Minibinder interface with translation initiation factor IF-3

The site on translation initiation factor IF-3 from Enterobacterales posed a mixed chemical problem: a binder had to pair with an exposed strand, accommodate its acidic side chains and cover hydrophobic patches on the flanking helices. All structures and binding outcomes here were computed predictions, with nothing measured in an assay.

Target sequence: MRLTNLNGDSMGIVNLKDALTEAKACGVDLVEISPNADPPVCKIMNYGKFLYERSKTLKRQKKKQKVIHIKEIKFRPSTEEGDYKVKLRNLIRFLKEGNKVKITLRFRGREMAHQYIGRNLLLRIKQDLDTISIVEFFPTRIEGRQMVMMLSPKKI

Starting binder, 68 residues: PPDIAFGQVGNAVLIVIPMRSEERVLRNYRRARRFARRRPELSVIIVMHNPPSEERLLELFRAFVEAQ

A model of the two together, with the target as the first chain:
């Protein structure tokens, strides 16, 4: 087997008996990561410590992943074309910056009777942003006097 | 006390052979390599563990699960 010692130095090709003797002398483990290799490749190491440090590194990488901010823009079912255009431009900017967007429609009073207007507005926004976004959530009905759609940026 | 132990998470497999005697380690190492050869879809790691104790063995498998 090809053996790497505790310091990371190659010891060349040794037999299993000599590798076990060296691992015992160091008070650690003899580890084979690729059993299908020929010759077998083994390392003298504390495998428990290796797993602990690997798990700790993985958790740090998940915590150090870029924080993806969620930017919220609110609409009314009867949003005027001028206001729509301004809000759409902001949505485009947020998505291009790598943010997720939360689009919230608030229904008030008599607007509750015309839920189709809100659904149609969300469909319009979805279509206008189709080239730069992926729909994460599209509402099926009004819940809590609002409809919420979530979009994430497309990777280019 | 077992002369060979294994754990699996998905396709990752850890086989642990406590260093009790050279003869037992050699026998169980050959078995572990045969298993890995017959299951090329699995990512098998073979550990000849020193020192052998049940408590430390359980800790090693717990760490293996956490690292997956």
């Amino acid at each position: 087997m090809r053996l790497t010692n505790l310091n990371g130095d190659s010891m060349g090709i040794v037999n299993l008996k000599d590798a076990l003797t060296e691992a015992k002398a160091c008070g650690v483990d003899l580890v084979e990561i690729s059993p299908n290799a020929d010759p077998p490749v083994c390392k003298i190491m504390n495998y428990g410590k290796f797993l602990y440090e690997r798990s700790k590194t993985l958790k740090r990488q998940k915590k150090k992943q870029k924080v993806i901010h969620i930017k919220e823009i609110k609409f009314r079912p009867s949003t005027e074309e001028g206001d729509y255009k301004v809000k759409l431009r902001n949505l485009i900017r947020f998505l291009k910056e790598g943010n997720k967007v939360k689009i919230t429609l608030r229904f008030r009073g008599r607007e509750m009777a015309h839920q189709y207007i809100g659904r149609n507005l969300l469909l319009r926004i979805k279509q206008d942003l189709d080239t730069i976004s992926i729909v994460e959530f599209f509402p099926t009905r009004i819940e809590g006097r609002q409809m919420v759609m979530m979009l994430s940026p497309k990777k280019i | 006390p077992p002369d060979i132990a294994f754990g699996q998470v998905g396709n990752a497999v850890l086989i642990v052979i406590p260093m009790r005697s050279e003869e037992r380690v050699l026998r169980n190492y050959r078995r572990a390599r045969r298993f890995a050869r017959r299951r090329p879809e699995l990512s098998v790691i073979i550990v000849m563990h020193n020192p052998p104790s049940e408590e430390r063995l359980l800790e090693l498998f717990r760490a293996f699960v956490e690292a997956q």

Initially, Ile46 and Met48 in the binder's third strand made backbone hydrogen bonds with target Glu32 and Leu30. The binder's first helix covered target Leu16 and Leu20, and its second faced target Tyr47 and Leu51. Each variant was built from the current lead, at first the starting design. Residues below belong to the binder unless marked as the target's.

1. According to the prediction, Leu14Asn with Leu60Glu made the binder worse at holding the target. Asn14, in the second strand, gained a hydrogen bond to target Tyr47, but position 60 in the second helix left that ring and the binder shifted. The polar bond may not have repaid the lost hydrophobic cover.

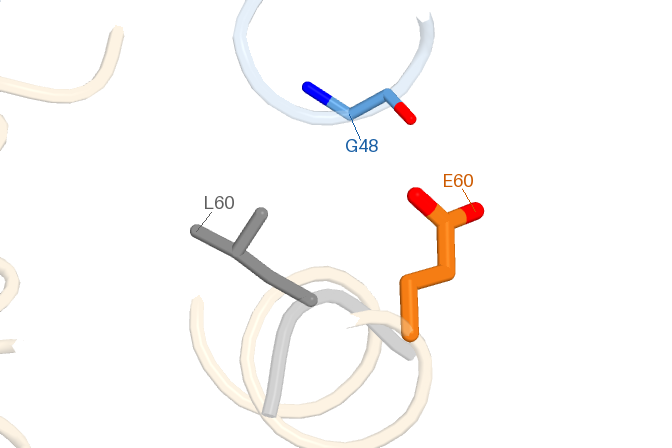
Leu60Glu near target Gly48, with the old side chain gray, the new one orange and the target blue. Only one of the repeated predictions is pictured each time, with dashes for its possible hydrogen bonds; only those that persist from model to model count as bonds in the text.

2. For Pro40Glu with Val47Ile, predicted binding deteriorated relative to the current lead. Loop position 40 still grazed target Asn36, and Ile47 kept valine's contacts with target Asp29, Val31 and Tyr47. These unchanged contacts did not explain the decline.

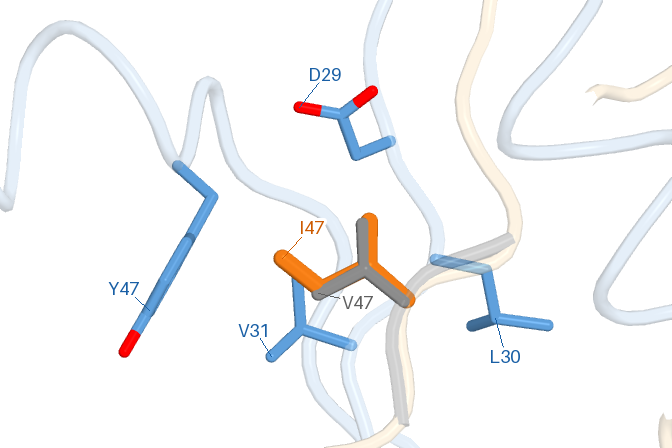
Val47Ile among target Asp29, Leu30, Val31 and Tyr47.

3. Per the model, Val25Thr with Leu26Thr probably left recognition of the target intact. These first-helix positions still rested against target Leu20 and Leu16, respectively, perhaps because threonine retains a methyl group. Neither edit was kept.

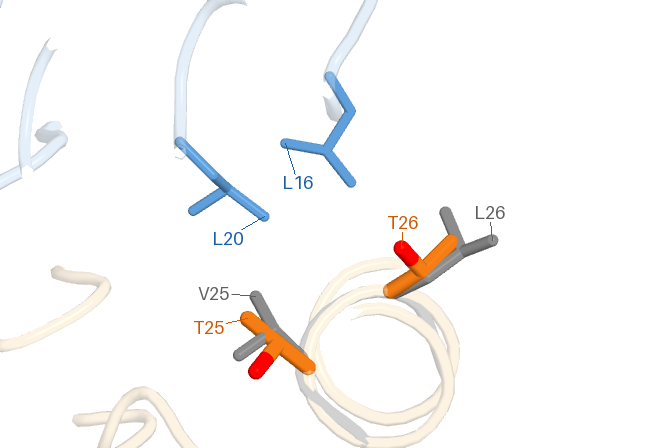
Val25Thr and Leu26Thr beside target Leu16 and Leu20.

4. The prediction had Met19Arg with Pro40Asn making the binder far worse at holding the target. Loop residue 19 still met target Leu20 and Lys24, but the binder moved, losing Asn50's hydrogen bonds and Leu60's contact with target Tyr47. A positive charge may have been unwelcome beside leucine and lysine. Position 40 remained peripheral.

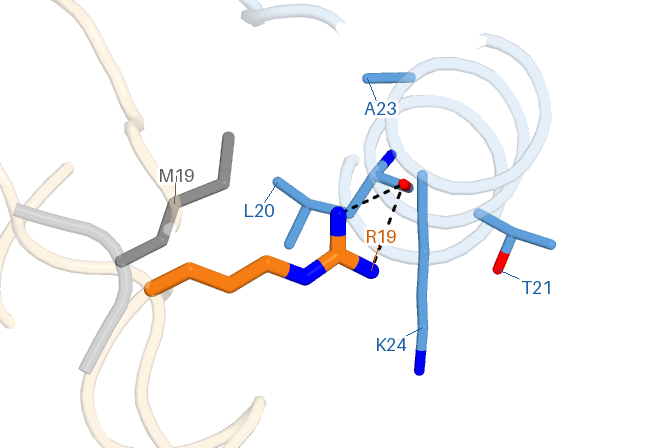
Met19Arg near target Leu20, Thr21, Ala23 and Lys24.

5. With Tyr29Met and Ala36Leu, modelled binding deteriorated sharply, and the binder could not be placed reliably. In the current lead's first helix, Tyr29 hydrogen-bonded to target Glu32 and Ala36 sat against target Pro35. Methionine lacks the hydroxyl for that bond, and leucine may have crowded the proline.

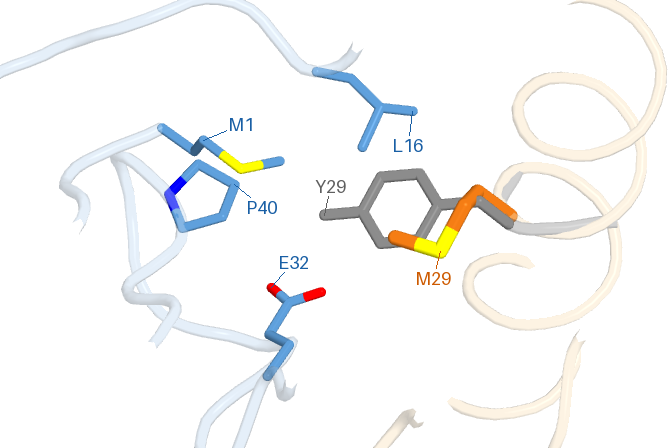
Tyr29Met overlaid on the earlier pose, near target Met1, Leu16, Glu32 and Pro40.

6. Per the model, Val25Ala with Ala63Val probably impaired recognition severely. Shortening residue 25 removed its contact with target Leu20, while Val63 in the second helix reached target Tyr52 as well as Leu51. A gap under one helix or extra bulk under the other could have been responsible.

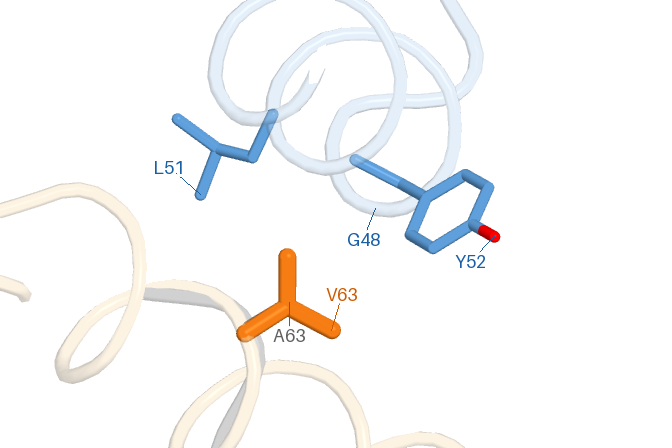
Ala63Val beside target Gly48, Leu51 and Tyr52.

7. According to the prediction, Arg37Pro with Pro40Glu left the binder far less able to hold the target. No dependable arrangement emerged, although both original residues had only brushed target Asn36. Proline lacks a backbone amide hydrogen and may have disrupted the first helix.

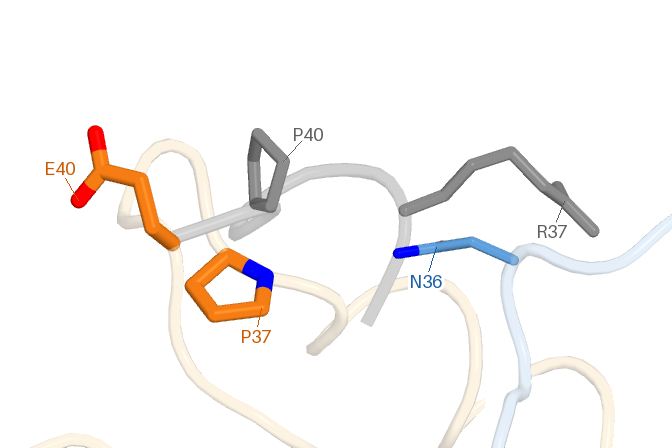
Arg37Pro and Pro40Glu overlaid on the earlier pose, near target Asn36.

8. For Val44Thr with Phe64Trp, computed binding fell far below the current lead's, leaving the pose uncertain. Val44 in the third strand had lain against target Pro35, while Phe64 in the second helix had scarcely reached target Leu51. Added polarity at the former or bulk at the latter may have disturbed packing.

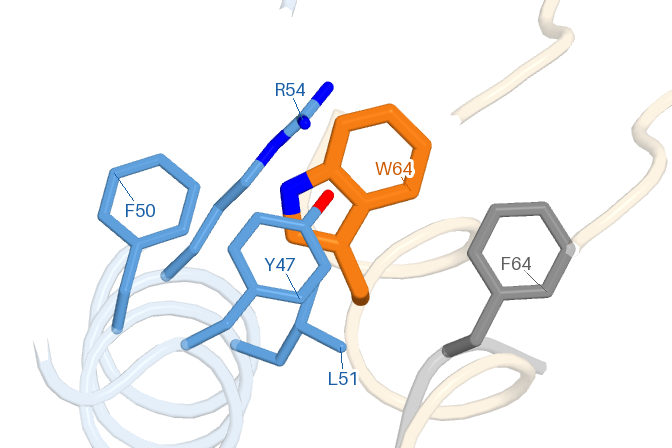
Phe64Trp overlaid on the earlier pose, near target Tyr47, Phe50, Leu51 and Arg54.

9. The model indicated that Met19Asn with Tyr29Asp probably damaged recognition badly, and it gave no trustworthy complex. Asparagine offered less hydrophobic surface for target Leu20, and aspartate would have brought a negative charge toward target Glu32, formerly tyrosine's hydrogen-bond partner.

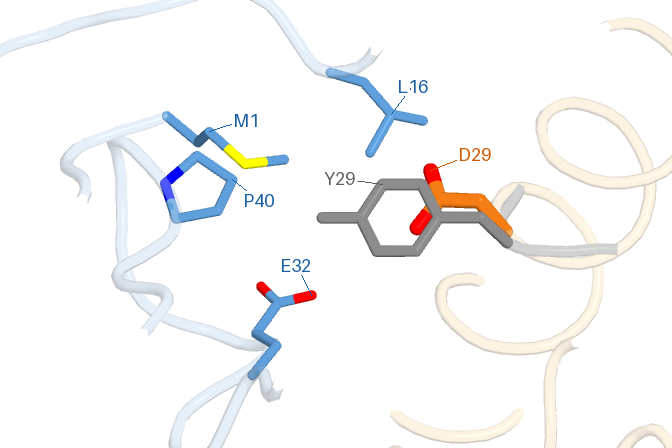
Tyr29Asp overlaid on the earlier pose, near target Leu16 and Glu32.

10. Leu26Val with Leu60Asn was predicted to loosen the binder's hold. Val26 still touched target Leu16, but residue 60 exchanged target Tyr47 for target Leu51, which Ala63 no longer reached. As in variant 1, a polar replacement seemed a poor substitute for leucine against the aromatic ring.

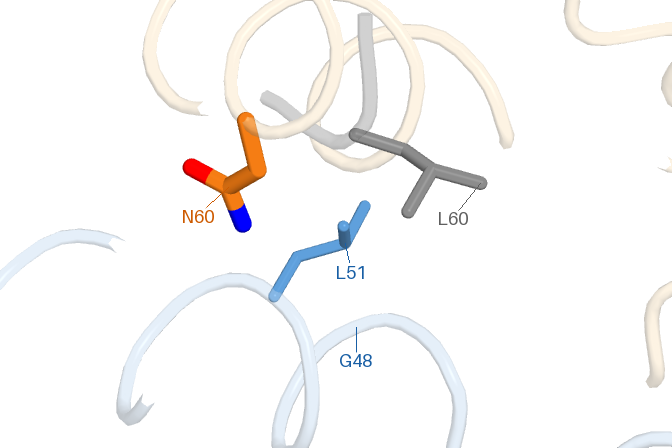
Leu60Asn near target Gly48 and Leu51.

11. For Val44Ile with Ile45Val, predicted binding improved on the current lead. Ile44 stayed against target Pro35 and added a backbone hydrogen bond with target Ser34, while Val45 kept target Tyr47 and gained target Ile33. Redistributing bulk along the third strand may have allowed closer pairing. Both edits were carried forward.

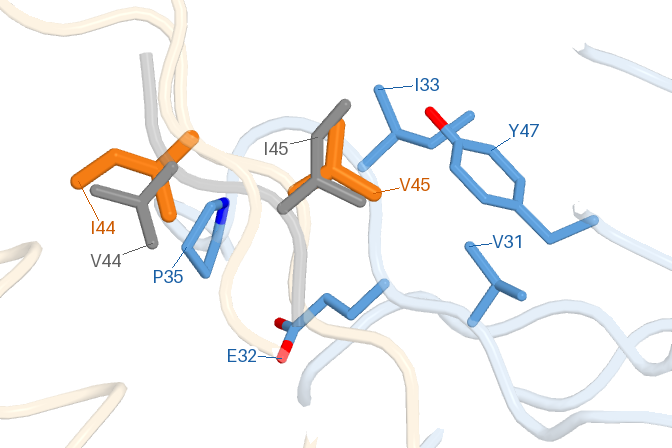
Val44Ile and Ile45Val beside target Val31, Glu32, Ile33, Pro35 and Tyr47.

12. Per the model, Met19Phe with Leu60Ile probably impaired recognition. Met19 had touched target Leu20, Lys24 and Asp29, whereas phenylalanine retained only the lysine, perhaps because a rigid ring adapts less readily. Ile60 still met target Tyr47, but Ala67 lost target Leu51.

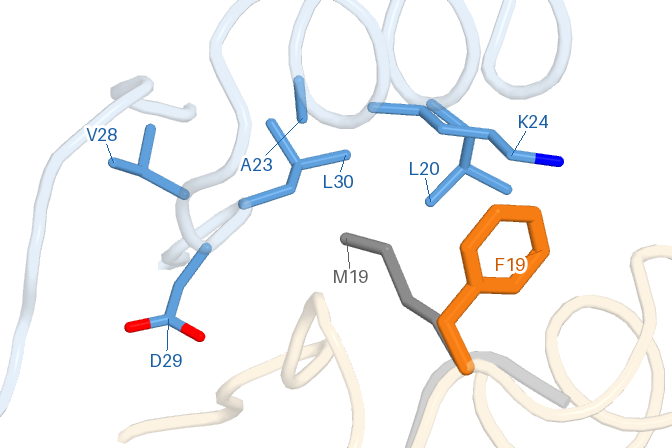
Met19Phe near target Leu20, Lys24 and Asp29.

13. According to the prediction, Val45Arg with Glu66Asp made the binder much worse at holding the target, with no reliable placement. Arginine would have put a long, charged chain where valine fitted against target Ile33 and Tyr47. That seemed the likelier cause, since Glu66 in the second helix had only skimmed target Ser55 and Lys59.

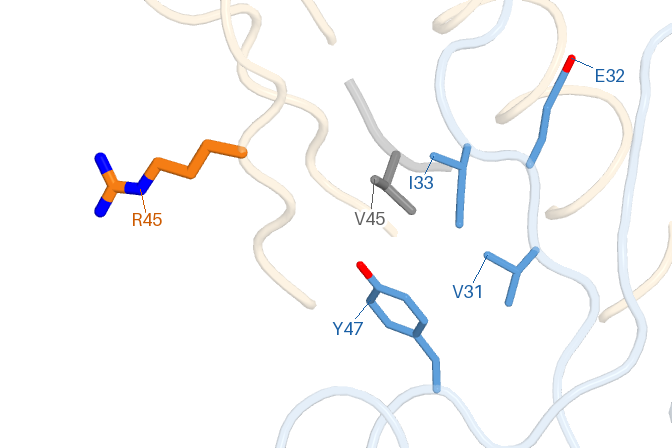
Val45Arg overlaid on the earlier pose, near target Val31, Glu32, Ile33 and Tyr47.

14. With Glu22Lys and Phe64Tyr, modelled binding persisted about unchanged. Residue 22 in the first helix traded contact with target Lys17 for a hydrogen bond to target Thr21, and Tyr64 settled against target Leu51. Contacts lost by Leu14 and Met19 may have offset any gain. The current lead stood.

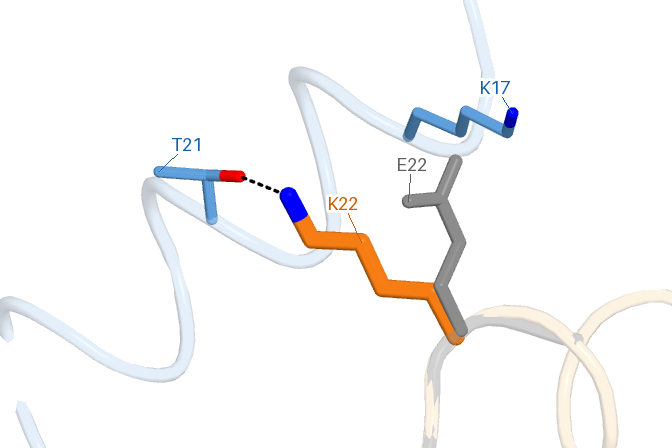
Glu22Lys near target Lys17 and Thr21.

15. Per the model, Glu22Leu with Asn50Arg probably weakened recognition greatly. Leu22 still met target Lys17, but loop residue 50 lost its contact with target Lys24 and its backbone hydrogen bond to target Asp29. The binder shifted and His49's bond to that aspartate also disappeared, suggesting that the loop accommodated arginine poorly despite the nearby acid.

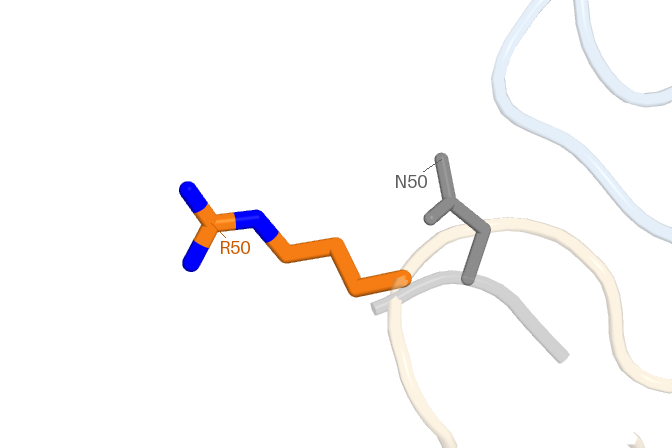
Asn50Arg, with no target residue close enough to be drawn.

16. The prediction had Tyr29Arg with Asn50Pro making the binder better at holding the target. Arg29 replaced tyrosine's hydrogen bond to target Glu32 with a salt bridge and lay against target Leu16. Pro50 gave up the backbone bond to target Asp29 but nestled against that residue and target Val28. The pose shifted, and the backbones of Ala36 and Arg37 bonded to target Asn36. Charge pairing, a stiffer loop or both may have helped. Both edits joined the current lead.

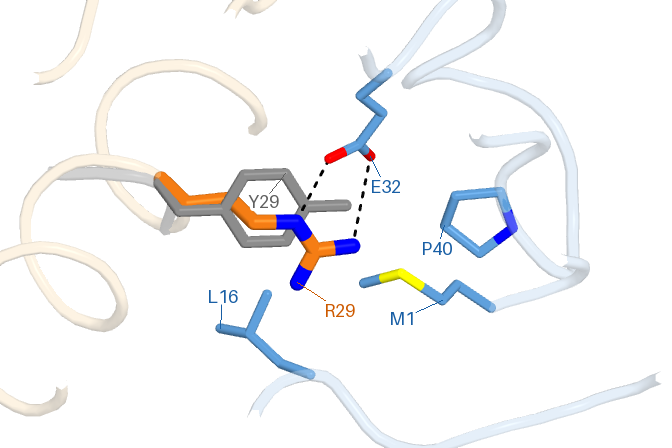
Tyr29Arg near target Met1, Leu16, Glu32 and Pro40.

17. For Ile4Leu with Leu26Arg, computed binding stayed about level with the current lead. Loop position 4 remained off the interface, and Arg26 preserved the contact with target Leu16, presumably through its aliphatic stem. The edits were not retained.

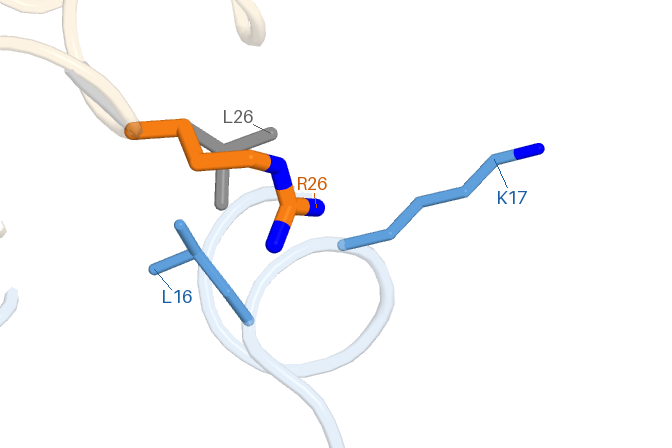
Leu26Arg beside target Leu16 and Lys17.

18. Per the model, Pro2Asp with His49Gln probably impaired recognition. Position 2 had no lasting target contact before or after. Gln49, in the third strand, added a hydrogen bond to target Asp29, but the binder moved, separating Met48 from target Leu20 and Pro50 from target Val28 and Asp29. The lost packing may have outweighed the new bond.

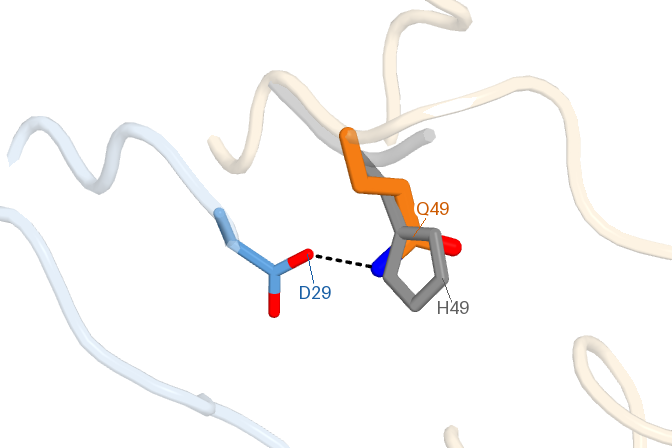
His49Gln beside target Asp29.

19. According to the prediction, Glu22Tyr with Arg31Thr made the binder no better or worse at holding the target. In a shifted pose, Tyr22 reached target Leu16 and Leu20 as well as Lys17, while first-helix position 31 stayed clear of the interface. The wider contact brought no evident benefit, and neither edit was kept.

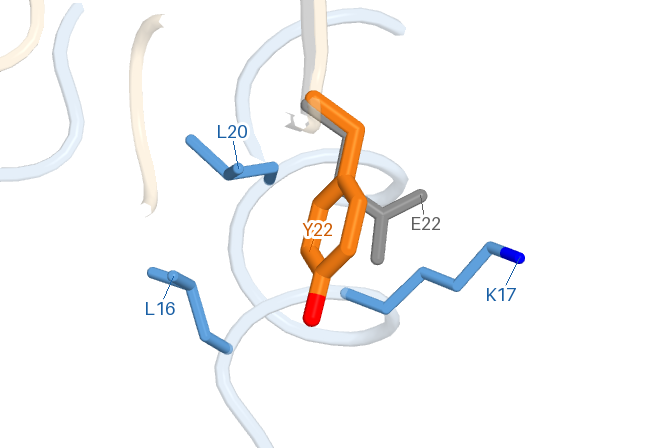
Glu22Tyr near target Leu16, Lys17 and Leu20.

The best design was variant 16, which carried Tyr29Arg, Val44Ile, Ile45Val and Asn50Pro. Its interface was modelled with confidence, and its predicted binding was far better than the starting design's.

Final sequence: PPDIAFGQVGNAVLIVIPMRSEERVLRNRRRARRFARRRPELSIVIVMHPPPSEERLLELFRAFVEAQ

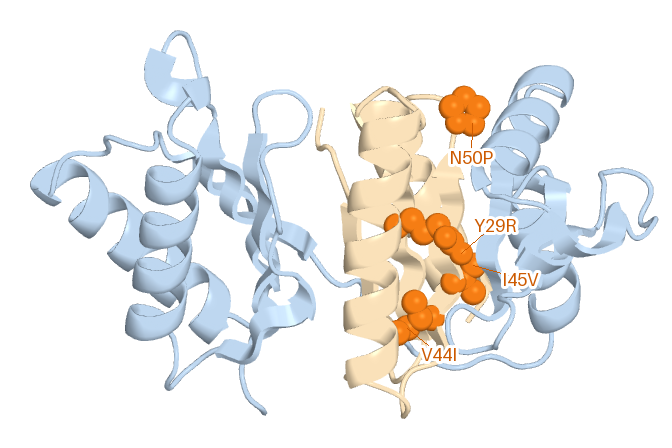
The final complex, with the target pale blue, the binder pale orange and side chains that differ from the start as orange spheres.

The predictions favored a strand paired with target Leu30 and Glu32 through the backbones of Met48 and Ile46. Its side chains were hydrophobic, with Ile44 against target Pro35, and Val45 and Val47 against target Tyr47. His49 and Pro50 covered target Asp29, while Arg29 and Arg33 formed salt bridges with target Glu32. On the flanks, the preferred design kept flexible Met19 and compact Val25 at target Leu20, small Ala36 at target Pro35, small Ala63 at target Leu51, and leucine at position 60. Positions 22 and 26 tolerated quite different side chains.

The predictions disfavored variants that removed the hydrogen-bond donor at 29, put arginine at 45 or 50, placed proline in the first helix, enlarged Ala36 or Ala63, or replaced Met19 or Leu60. Because edits came in pairs, these preferences for single positions remained inferences. Overall, the model favored close strand pairing, positive charge beside target Glu32 and intact hydrophobic cover on both sides.